A binder for this site faced two kinds of chemistry side by side: greasy patches that favor burial, and charged or polar groups that need new partners once water is displaced. The target was a DNA mismatch repair protein MutS-like N-terminal domain-containing protein from Chitinophagaceae, possibly just one domain of it. Every structure and outcome here was computed, with binding judged from predicted interfaces and never measured.

Target sequence: MSELLKQYKAIKEKYMDAILLFRVGDFYESFDEDAKTVSRCAGIILNDAKRRHAIQYCASLPANTLDTVLRKLVNAGYRVAICEQLEDPKSTKGLARRGVTGLLKPS

Starting antibody Fv: VH: EVQLVESGGGLVKPGGSLRLSCAASGYSIVIYFAHWVRQAPGKGLEWIGYIFANLDYAHYNEKFKTRFTISVDKAKNSAYLQMNSLRAEDTAVYYCTRLLLVIYGFDYWGQGTLVTVSS VL: DIQMTQSPSSLSASVGDRVTITCRASEDIDDLLAWYQQKPGKVPKLLIYDADSLDTGVPSRFSGTGSGTDYTLTISSLQPEDVATYFCQQFYSSPYTFGQGTKLEIK

Structure prediction before any mutation:
Amino acid sequence: MSELLKQYKAIKEKYMDAILLFRVGDFYESFDEDAKTVSRCAGIILNDAKRRHAIQYCASLPANTLDTVLRKLVNAGYRVAICEQLEDPKSTKGLARRGVTGLLKPS
Amino acid sequence: EVQLVESGGGLVKPGGSLRLSCAASGYSIVIYFAHWVRQAPGKGLEWIGYIFANLDYAHYNEKFKTRFTISVDKAKNSAYLQMNSLRAEDTAVYYCTRLLLVIYGFDYWGQGTLVTVSS
Amino acid sequence: DIQMTQSPSSLSASVGDRVTITCRASEDIDDLLAWYQQKPGKVPKLLIYDADSLDTGVPSRFSGTGSGTDYTLTISSLQPEDVATYFCQQFYSSPYTFGQGTKLEIK
């Protein structure tokens, strides 16, 4: 499993009750059950990852389309956690630290 | 079997236009990001841009943004590269390729189509 | 734009040699790096994605390592069929730039 996907899994464990939109470069990614929900609610094509890195499904969106997708998910009644790539001047591993910077709840 | 087949290359004069086609088979083109990459003869590779058919969204290398347009025809399972105001430095083999996620890279490439821009 | 600098630009080695090719990014690319092989007269072929994962059907003598800005492609025991130009590419931020290539020849 890639270091990036290990980071995803670790963060997702803390947000099992939310759809996790995980920042990777210029994109937000969602995986497996979250990807199915994103696909159904926001009309993003659900991709078969063919179990690459222990992932069965994915849904990917360019980062600048986030607001549109986010509105659709929250309006459908889902909690959504937005995971961003954080600047960390102390990082020595080359993999950027990520953290959830937004948690949106239906009201 | 996954295949990407480019066509539409040829000889064109400076200032001219050309439309390249990329026909996908073995998968639906809307599932992946369709990308264009070029390689000048004896040179390296240069990324041009992509189209995300799901949201009808194209994104470009700024170098090409004003002259090149990427589009998709879902019914023909094809992507297109419209090139305008061509210059001699645009002479290259043009490849289409696909991307699922940025972590997976470009896993299938077409055979390429040669564009020659010359007087 | 993120510049990708490969080293060396060309090299010659004998069958059985360990070959190392490096790729340096002008900024941290979060392991979002792929390696491609282009044999003479052929199209590029994916070797390694996500810095260290082998694509399907790639011989195990190929490996990728690195993080942050410094990445390495290694051929543990050079074979005659490995004569090619090798390219790295970053997927962290558009434009998704390639290294200038490394031409590998057999002595």
């Amino acid at each position: 499993m890639s270091e990036l996907l290990k980071q995803y899994k670790a963060i997702k464990e803390k947000y099992m009750d939310a759809i996790l939109l995980f920042r990777v470069g210029d994109f937000y990614e969602s995986f497996d059950e979250d990807a199915k929900t994103v696909s159904r609610c926001a009309g993003i094509i659900l991709n078969d990852a063919k179990r690459r890195h222990a992932i069965q499904y994915c849904a990917s969106l360019p980062a600048n389309t986030l607001d549109t997708v986010l509105r659709k998910l929250v309006n459908a009644g889902y909690r959504v956690a937005i995971c961003e790539q954080l600047e960390d001047p102390k990082s020595t591993k080359g993999l950027a630290r990520r953290g959830v910077t937004g948690l949106l709840k239906p009201s | 079997e996954v295949q990407l087949v480019e066509s539409g290359g040829g000889l064109v004069k400076p200032g001219g236009s050309l439309r390249l086609s990329c026909a996908a088979s073995g998968y639906s083109i809307v599932i992946y990001f369709a990308h264009w990459v070029r390689q000048a003869p004896g040179k390296g590779l240069e990324w041009i841009g992509y189209i995300f058919a799901n949201l009808d969204y194209a994104h470009y290398n700024e170098k090409f943004k004003t002259r090149f347009t990427i589009s998709v025809d879902k019914a023909k399972n094809s992507a297109y590269l419209q090139m305008n105001s061509l210059r001699a430095e645009d002479t290259a083999v043009y490849y289409c390729t696909r991307l699922l996620l940025v972590i997976y890279g470009f896993d299938y490439w077409g055979q390429g189509t040669l564009v020659t821009v010359s007087s | 734009d993120i510049q990708m600098t490969q080293s060396p630009s060309s090299l010659s080695a004998s069958v059985g040699d360990r070959v190392t090719i490096t790729c340096r990014a002008s900024e941290d690319i979060d392991d979002l790096l792929a390696w491609y092989q282009q044999k003479p007269g052929k199209v590029p072929k994916l070797l390694i994605y996500d810095a260290d994962s082998l694509d399907t059907g790639v011989p195990s003598r190929f490996s990728g390592t690195g993080s942050g800005t410094d990445y390495t492609l290694t051929i543990s025991s050079l074979q005659p069929e490995d004569v090619a130009t090798y390219f790295c590419q970053q997927f962290y931020s558009s434009p998704y730039t390639f290294g200038q290539g490394t031409k590998l020849e057999i002595k």

Binder residues carry HC or LC for the heavy or light chain and are numbered sequentially along each; unprefixed residues belong to the target. Each trial was compared with the template, the best design up to that point.

Trial 1 made HC L101R in CDR-H3, where leucine had packed against E29 and C58. The modelled interaction got weaker. Arginine formed a salt bridge with E29 and reached F31, but HC I31 lost its hold on N47. The ion pair may not have repaid the cost of fitting a long, charged side chain there.

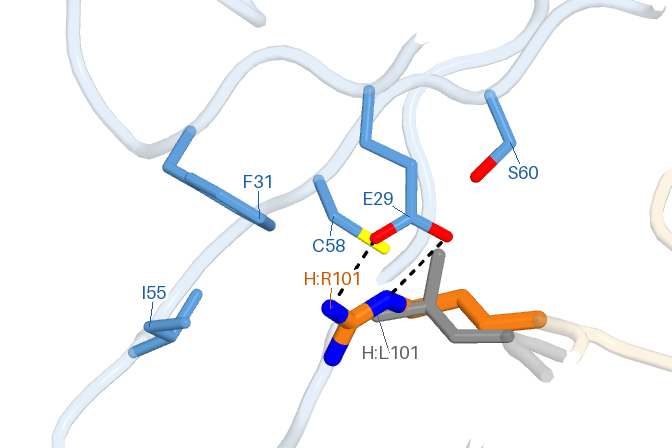
HC L101R near E29, F31 and C58, with the old side chain gray, the new one orange and target residues blue. Dashes in these pictures mark polar contacts in a single prediction; only those that persist from model to model count as bonds in the text.

Trial 2 combined HC F52Y/Y104H. The phenylalanine had rested on L61 and P62, while the tyrosine touched R52 and H53. The pair weakened the modelled interaction. HC Y52 gained hydrogen bonds to the I45 and S60 backbone, but HC H104 held no steady contact, a loss that perhaps outweighed them.

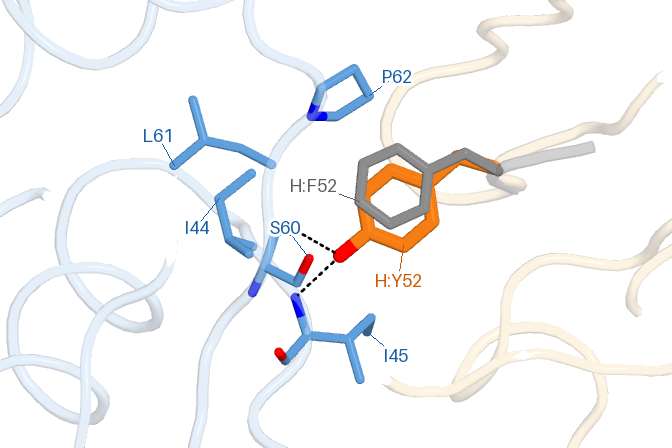
HC F52Y beside I44, I45, S60, L61 and P62.

Trial 3 tested HC F52N/L100F, replacing the ring on L61 and P62 and a leucine against N47 and C58. The modelled interaction became far weaker. The complex could not be placed reliably, so lost packing and added crowding are only guesses.

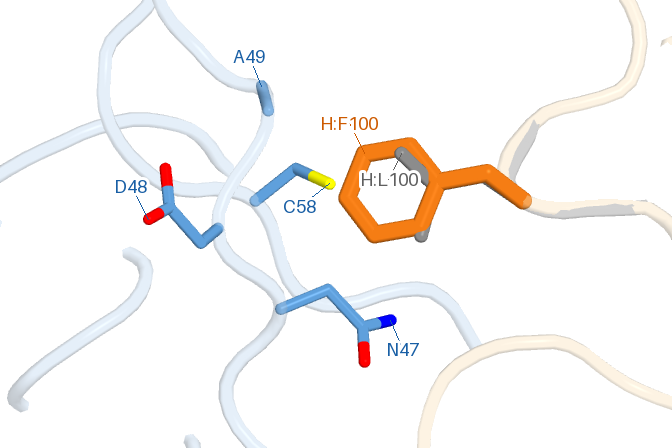
HC L100F, laid onto the earlier design's pose, near N47 and C58.

Trial 4 introduced HC L101P, again removing the leucine on E29 and C58. This gave a stronger modelled interaction and became the template. Proline sat against S60, HC V102 gained a backbone hydrogen bond to R52, and HC N54 bonded to the I45 backbone. Proline restricts backbone rotation, so it may have favored a better-fitting loop shape, which flexible arginine could not enforce.

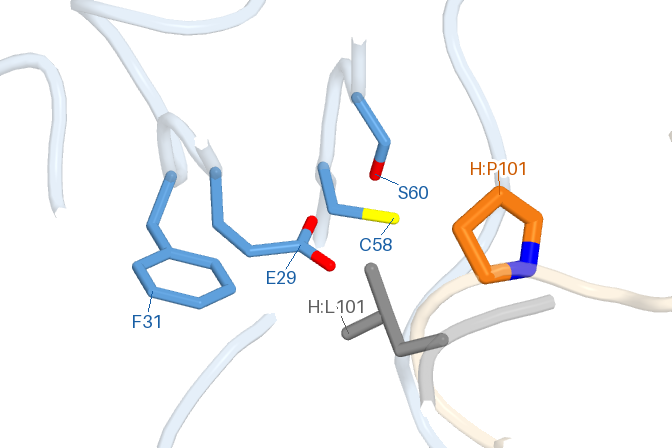
HC L101P with E29, F31, C58 and S60.

Trial 5 made LC L32W/D50Y. The leucine had touched V24; the aspartate lay against M1 and paired with R52. The modelled interaction weakened sharply. Both rings reached L4, but the salt bridge vanished and HC N54 lost contacts. Two bulky groups may have shifted the fit.

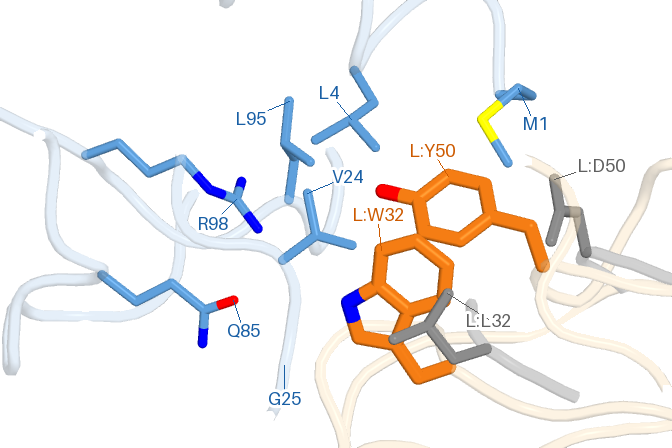
LC L32W/D50Y near M1, L4 and V24.

In trial 6, HC V30S/Y104R replaced a valine on I45 and a tyrosine that, in this template, covered V24 and F27 and hydrogen-bonded to E29. A weaker modelled interaction followed. Serine only grazed I45, and arginine paired with E29 but left F27. The new salt bridge apparently could not offset the lost nonpolar contact.

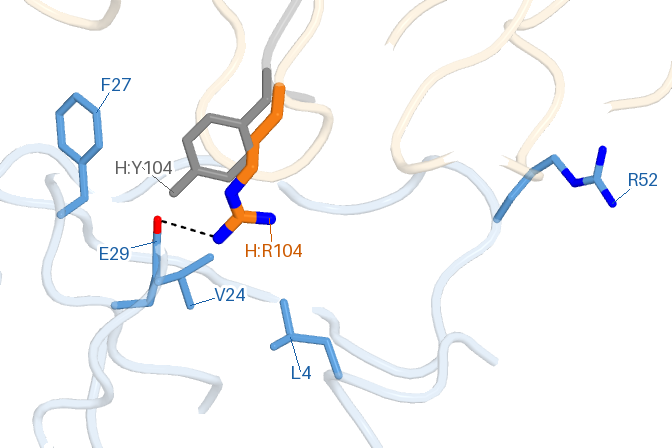
HC Y104R near V24, F27 and E29.

Trial 7 made HC Y57R in CDR-H2, where tyrosine had lain across P62, N64 and T65 and hydrogen-bonded to N64. The modelled interaction got weaker. Arginine kept T65 and bonded to the N64 backbone but gave up P62, suggesting that a flat ring against proline mattered.

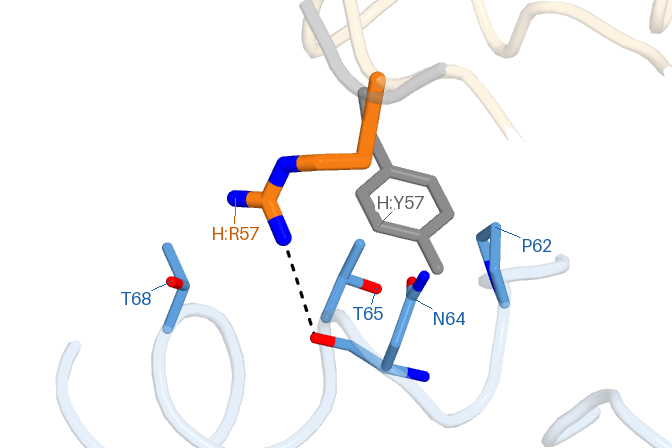
HC Y57R beside P62, N64 and T65.

Trial 8 paired HC L55I/Y104G. The leucine had spanned I44 and T65, and the tyrosine had engaged V24, F27 and E29. The result was a much weaker modelled interaction. Isoleucine retained only T65, glycine held nothing steadily, and HC N54 left I44 and I45. Stripping two patches at once probably explained the drop.

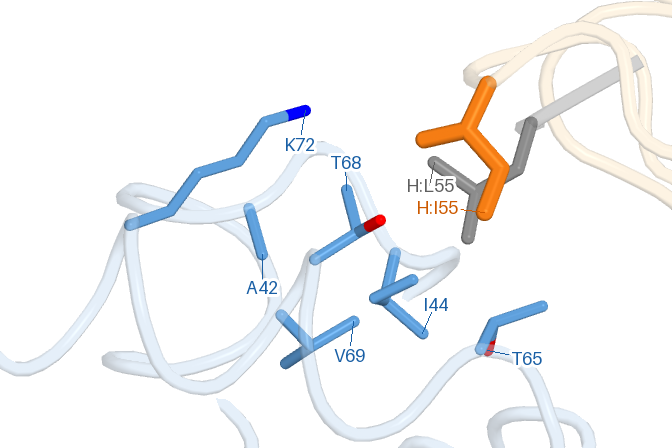
HC L55I near I44 and T65.

Trial 9 joined HC N54Q with LC Y92R. The asparagine had touched I44 and I45, bonding to the latter's backbone; the tyrosine had touched G25 and bonded to Q85. The modelled interaction grew stronger, and both were carried forward. Glutamine kept the I45 contacts, while arginine merely brushed G25, D26 and Q85. These contacts did not explain the gain, and neither replacement was tested alone.

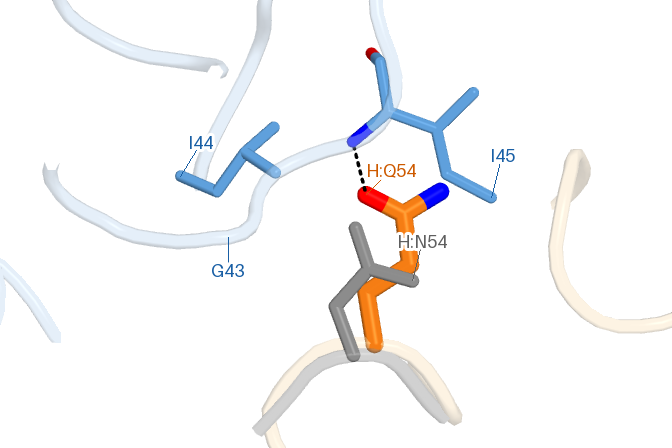
HC N54Q with G43, I44 and I45.

Trial 10, HC Y50F, took the hydroxyl from a ring resting on P62. The modelled interaction stayed about the same, so the template stood. Phenylalanine only skimmed P62, implying that the hydroxyl contributed little.

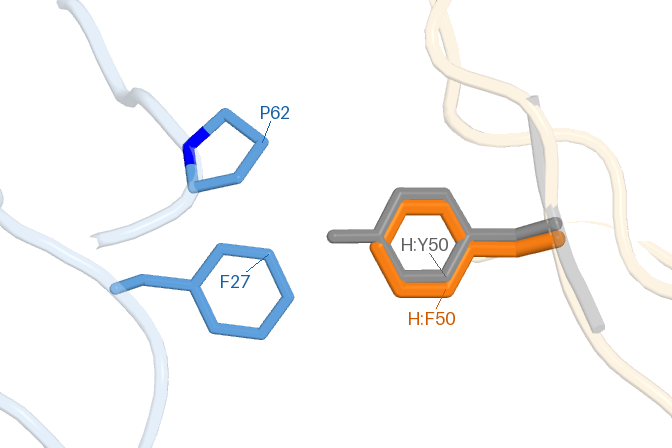
HC Y50F near F27 and P62.

Trial 11 combined HC V30L with LC D50V, replacing the valine on I45 and the aspartate engaging M1 and R52. The modelled interaction hardly changed, and neither was kept. Leucine still covered I45, while the new valine had no steady partner. The R52 salt bridge thus looked dispensable, pointing toward bulk as the trouble in trial 5.

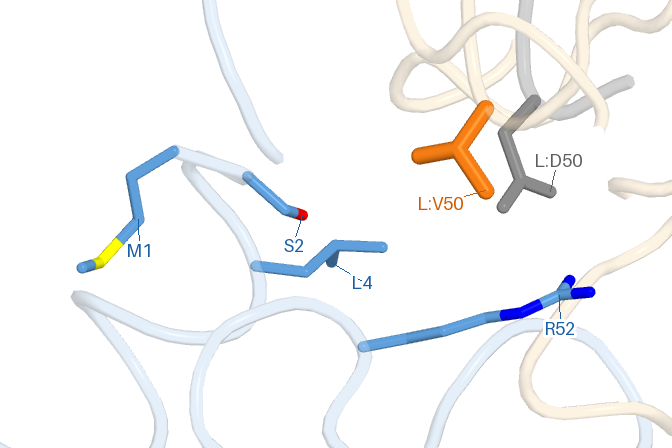
LC D50V near M1 and R52.

Trial 12 made LC S93N/Y96R in CDR-L3. Serine had grazed D26, whereas tyrosine both packed against it and hydrogen-bonded to it. This weakened the modelled interaction. Asparagine remained peripheral, and arginine formed a salt bridge with D26 without the packing. Charge seemed a poor substitute for the ring.

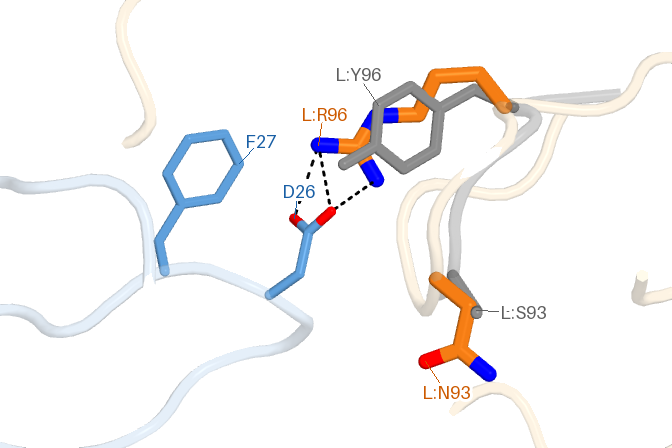
LC S93N/Y96R beside D26 and F27.

Trial 13 tested LC R92H/S93N, at positions in light contact with G25, D26 and Q85. The modelled interaction held level, leaving the template in place. Histidine stayed marginal, and asparagine bonded to D26 without evident benefit. Its tolerance here made LC Y96R the likelier cause in trial 12.

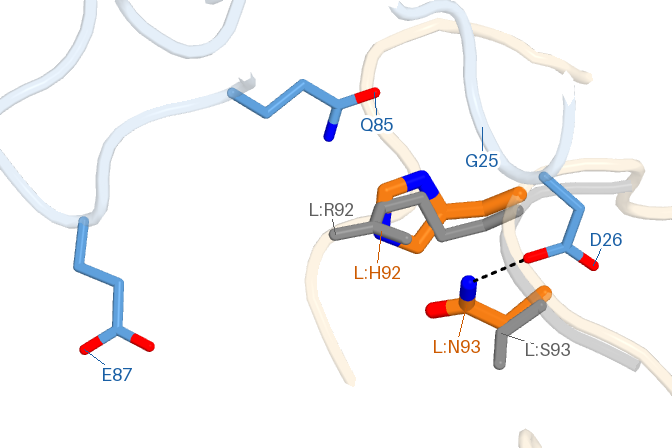
LC R92H/S93N near G25, D26 and Q85.

Trial 14 brought HC Y50H/Y104L, replacing one tyrosine on P62 and another on V24, F27 and E29. The modelled interaction was far weaker. Both new side chains touched F27, but their P62, V24 and E29 contacts were gone. Leucine plausibly supplied too little of tyrosine's reach and none of its hydrogen bonding, though histidine may also have hurt.

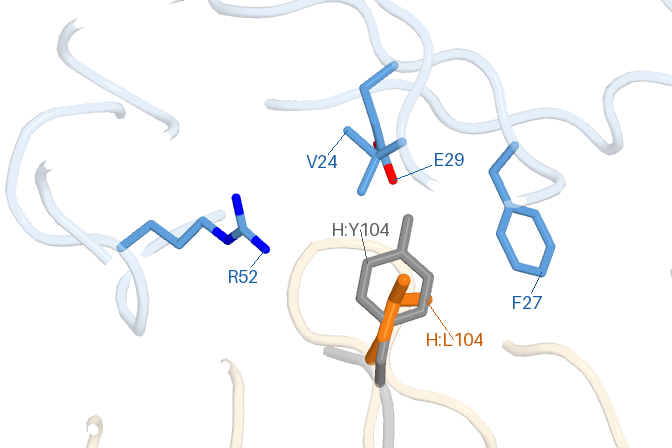
HC Y104L with V24, F27 and E29.

Trial 15 made HC I31E/F33Y in CDR-H1, where isoleucine had touched I45 and phenylalanine F27 and P62. The modelled interaction strengthened, making this the template. Glutamate kept I45 and bonded to N47 through its backbone. Tyrosine preserved the ring contacts and added hydrogen bonds to S60 and the L61 backbone. Adding polar bonds without surrendering packing probably helped, although the credit could not be divided.

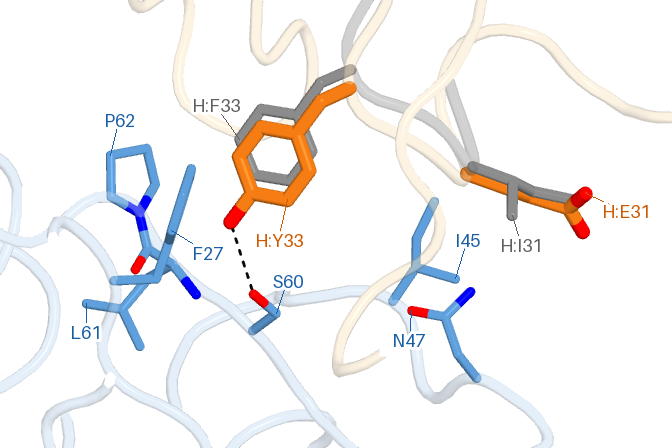
HC I31E/F33Y among F27, I45, N47, S60, L61 and P62.

Trial 16 tested LC D30E/S93K. The aspartate had touched L95, bonded to the A96 backbone and paired with R98; the serine had brushed D26. With the modelled interaction essentially unchanged, the template stayed. Glutamate kept R98 but lost A96, and lysine approached the like-charged K90. New contacts from LC R92 to G25 and Q85 may have compensated.

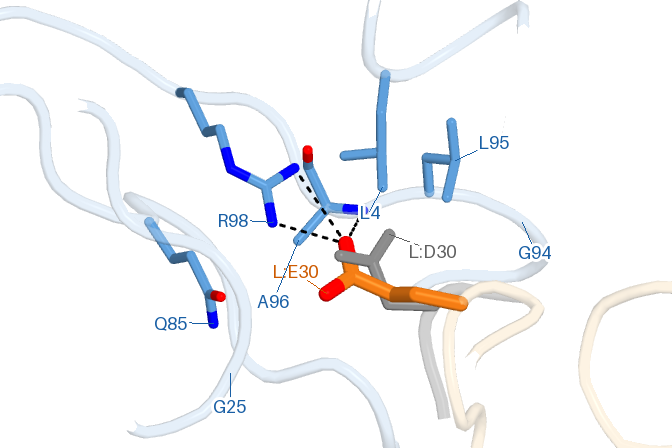
LC D30E near L95, A96 and R98.

Trial 17 combined HC Y32L/Y57F. The first tyrosine had no steady partner, and the second covered P62, N64 and T65. The modelled interaction was much as before, and neither replacement was adopted. Leucine grazed N47, while phenylalanine kept the packing without the N64 hydrogen bond. Together with trial 7, this suggested that the ring mattered more than its hydroxyl.

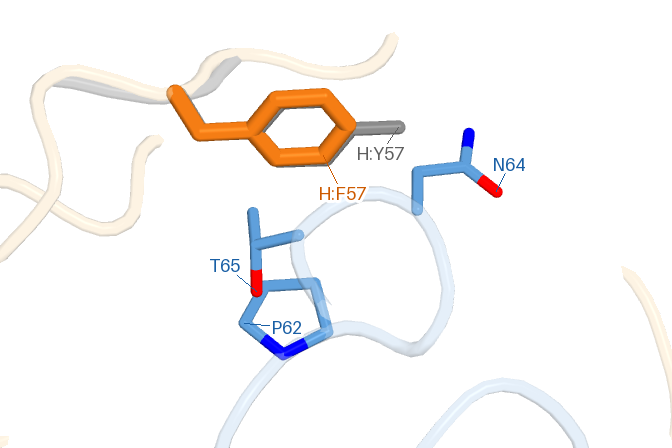
HC Y57F against P62, N64 and T65.

The best design came from trial 15 and carried HC I31E/F33Y/N54Q/L101P with LC Y92R. Its modelled interaction was far stronger than the starting design's, and its interface was predicted with confidence.

Final sequence: VH: EVQLVESGGGLVKPGGSLRLSCAASGYSIVEYYAHWVRQAPGKGLEWIGYIFAQLDYAHYNEKFKTRFTISVDKAKNSAYLQMNSLRAEDTAVYYCTRLLPVIYGFDYWGQGTLVTVSS VL: DIQMTQSPSSLSASVGDRVTITCRASEDIDDLLAWYQQKPGKVPKLLIYDADSLDTGVPSRFSGTGSGTDYTLTISSLQPEDVATYFCQQFRSSPYTFGQGTKLEIK

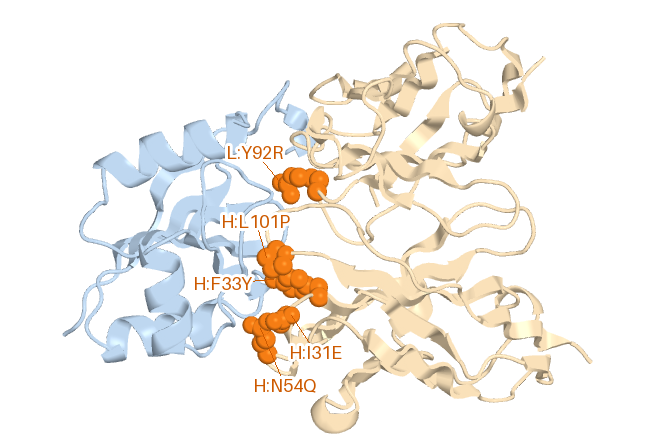
The final complex, with the target pale blue, the binder pale orange and side chains differing from the start as orange spheres.

For this target, the predictions favored aromatic rings around F27 and P62: tyrosine at HC 33, whose hydroxyl reached S60 and L61, phenylalanine at HC 52, and either ring at HC 50 and 57. They favored proline at HC 101 and, beside I44 and I45, nonpolar residues at HC 30 and 55 with an amide at HC 54. Tyrosines at HC 104 and LC 96 combined packing with hydrogen bonds to E29 and D26; every variant replacing either fared worse, though always alongside another replacement. An acid at LC 30 met R98, while LC 92 and 93 were tolerant. The predictions disfavored enlarging LC 32 and 50 together, and trading a well-packed side chain for arginine at HC 57, 101 or 104 or LC 96, even where a salt bridge formed.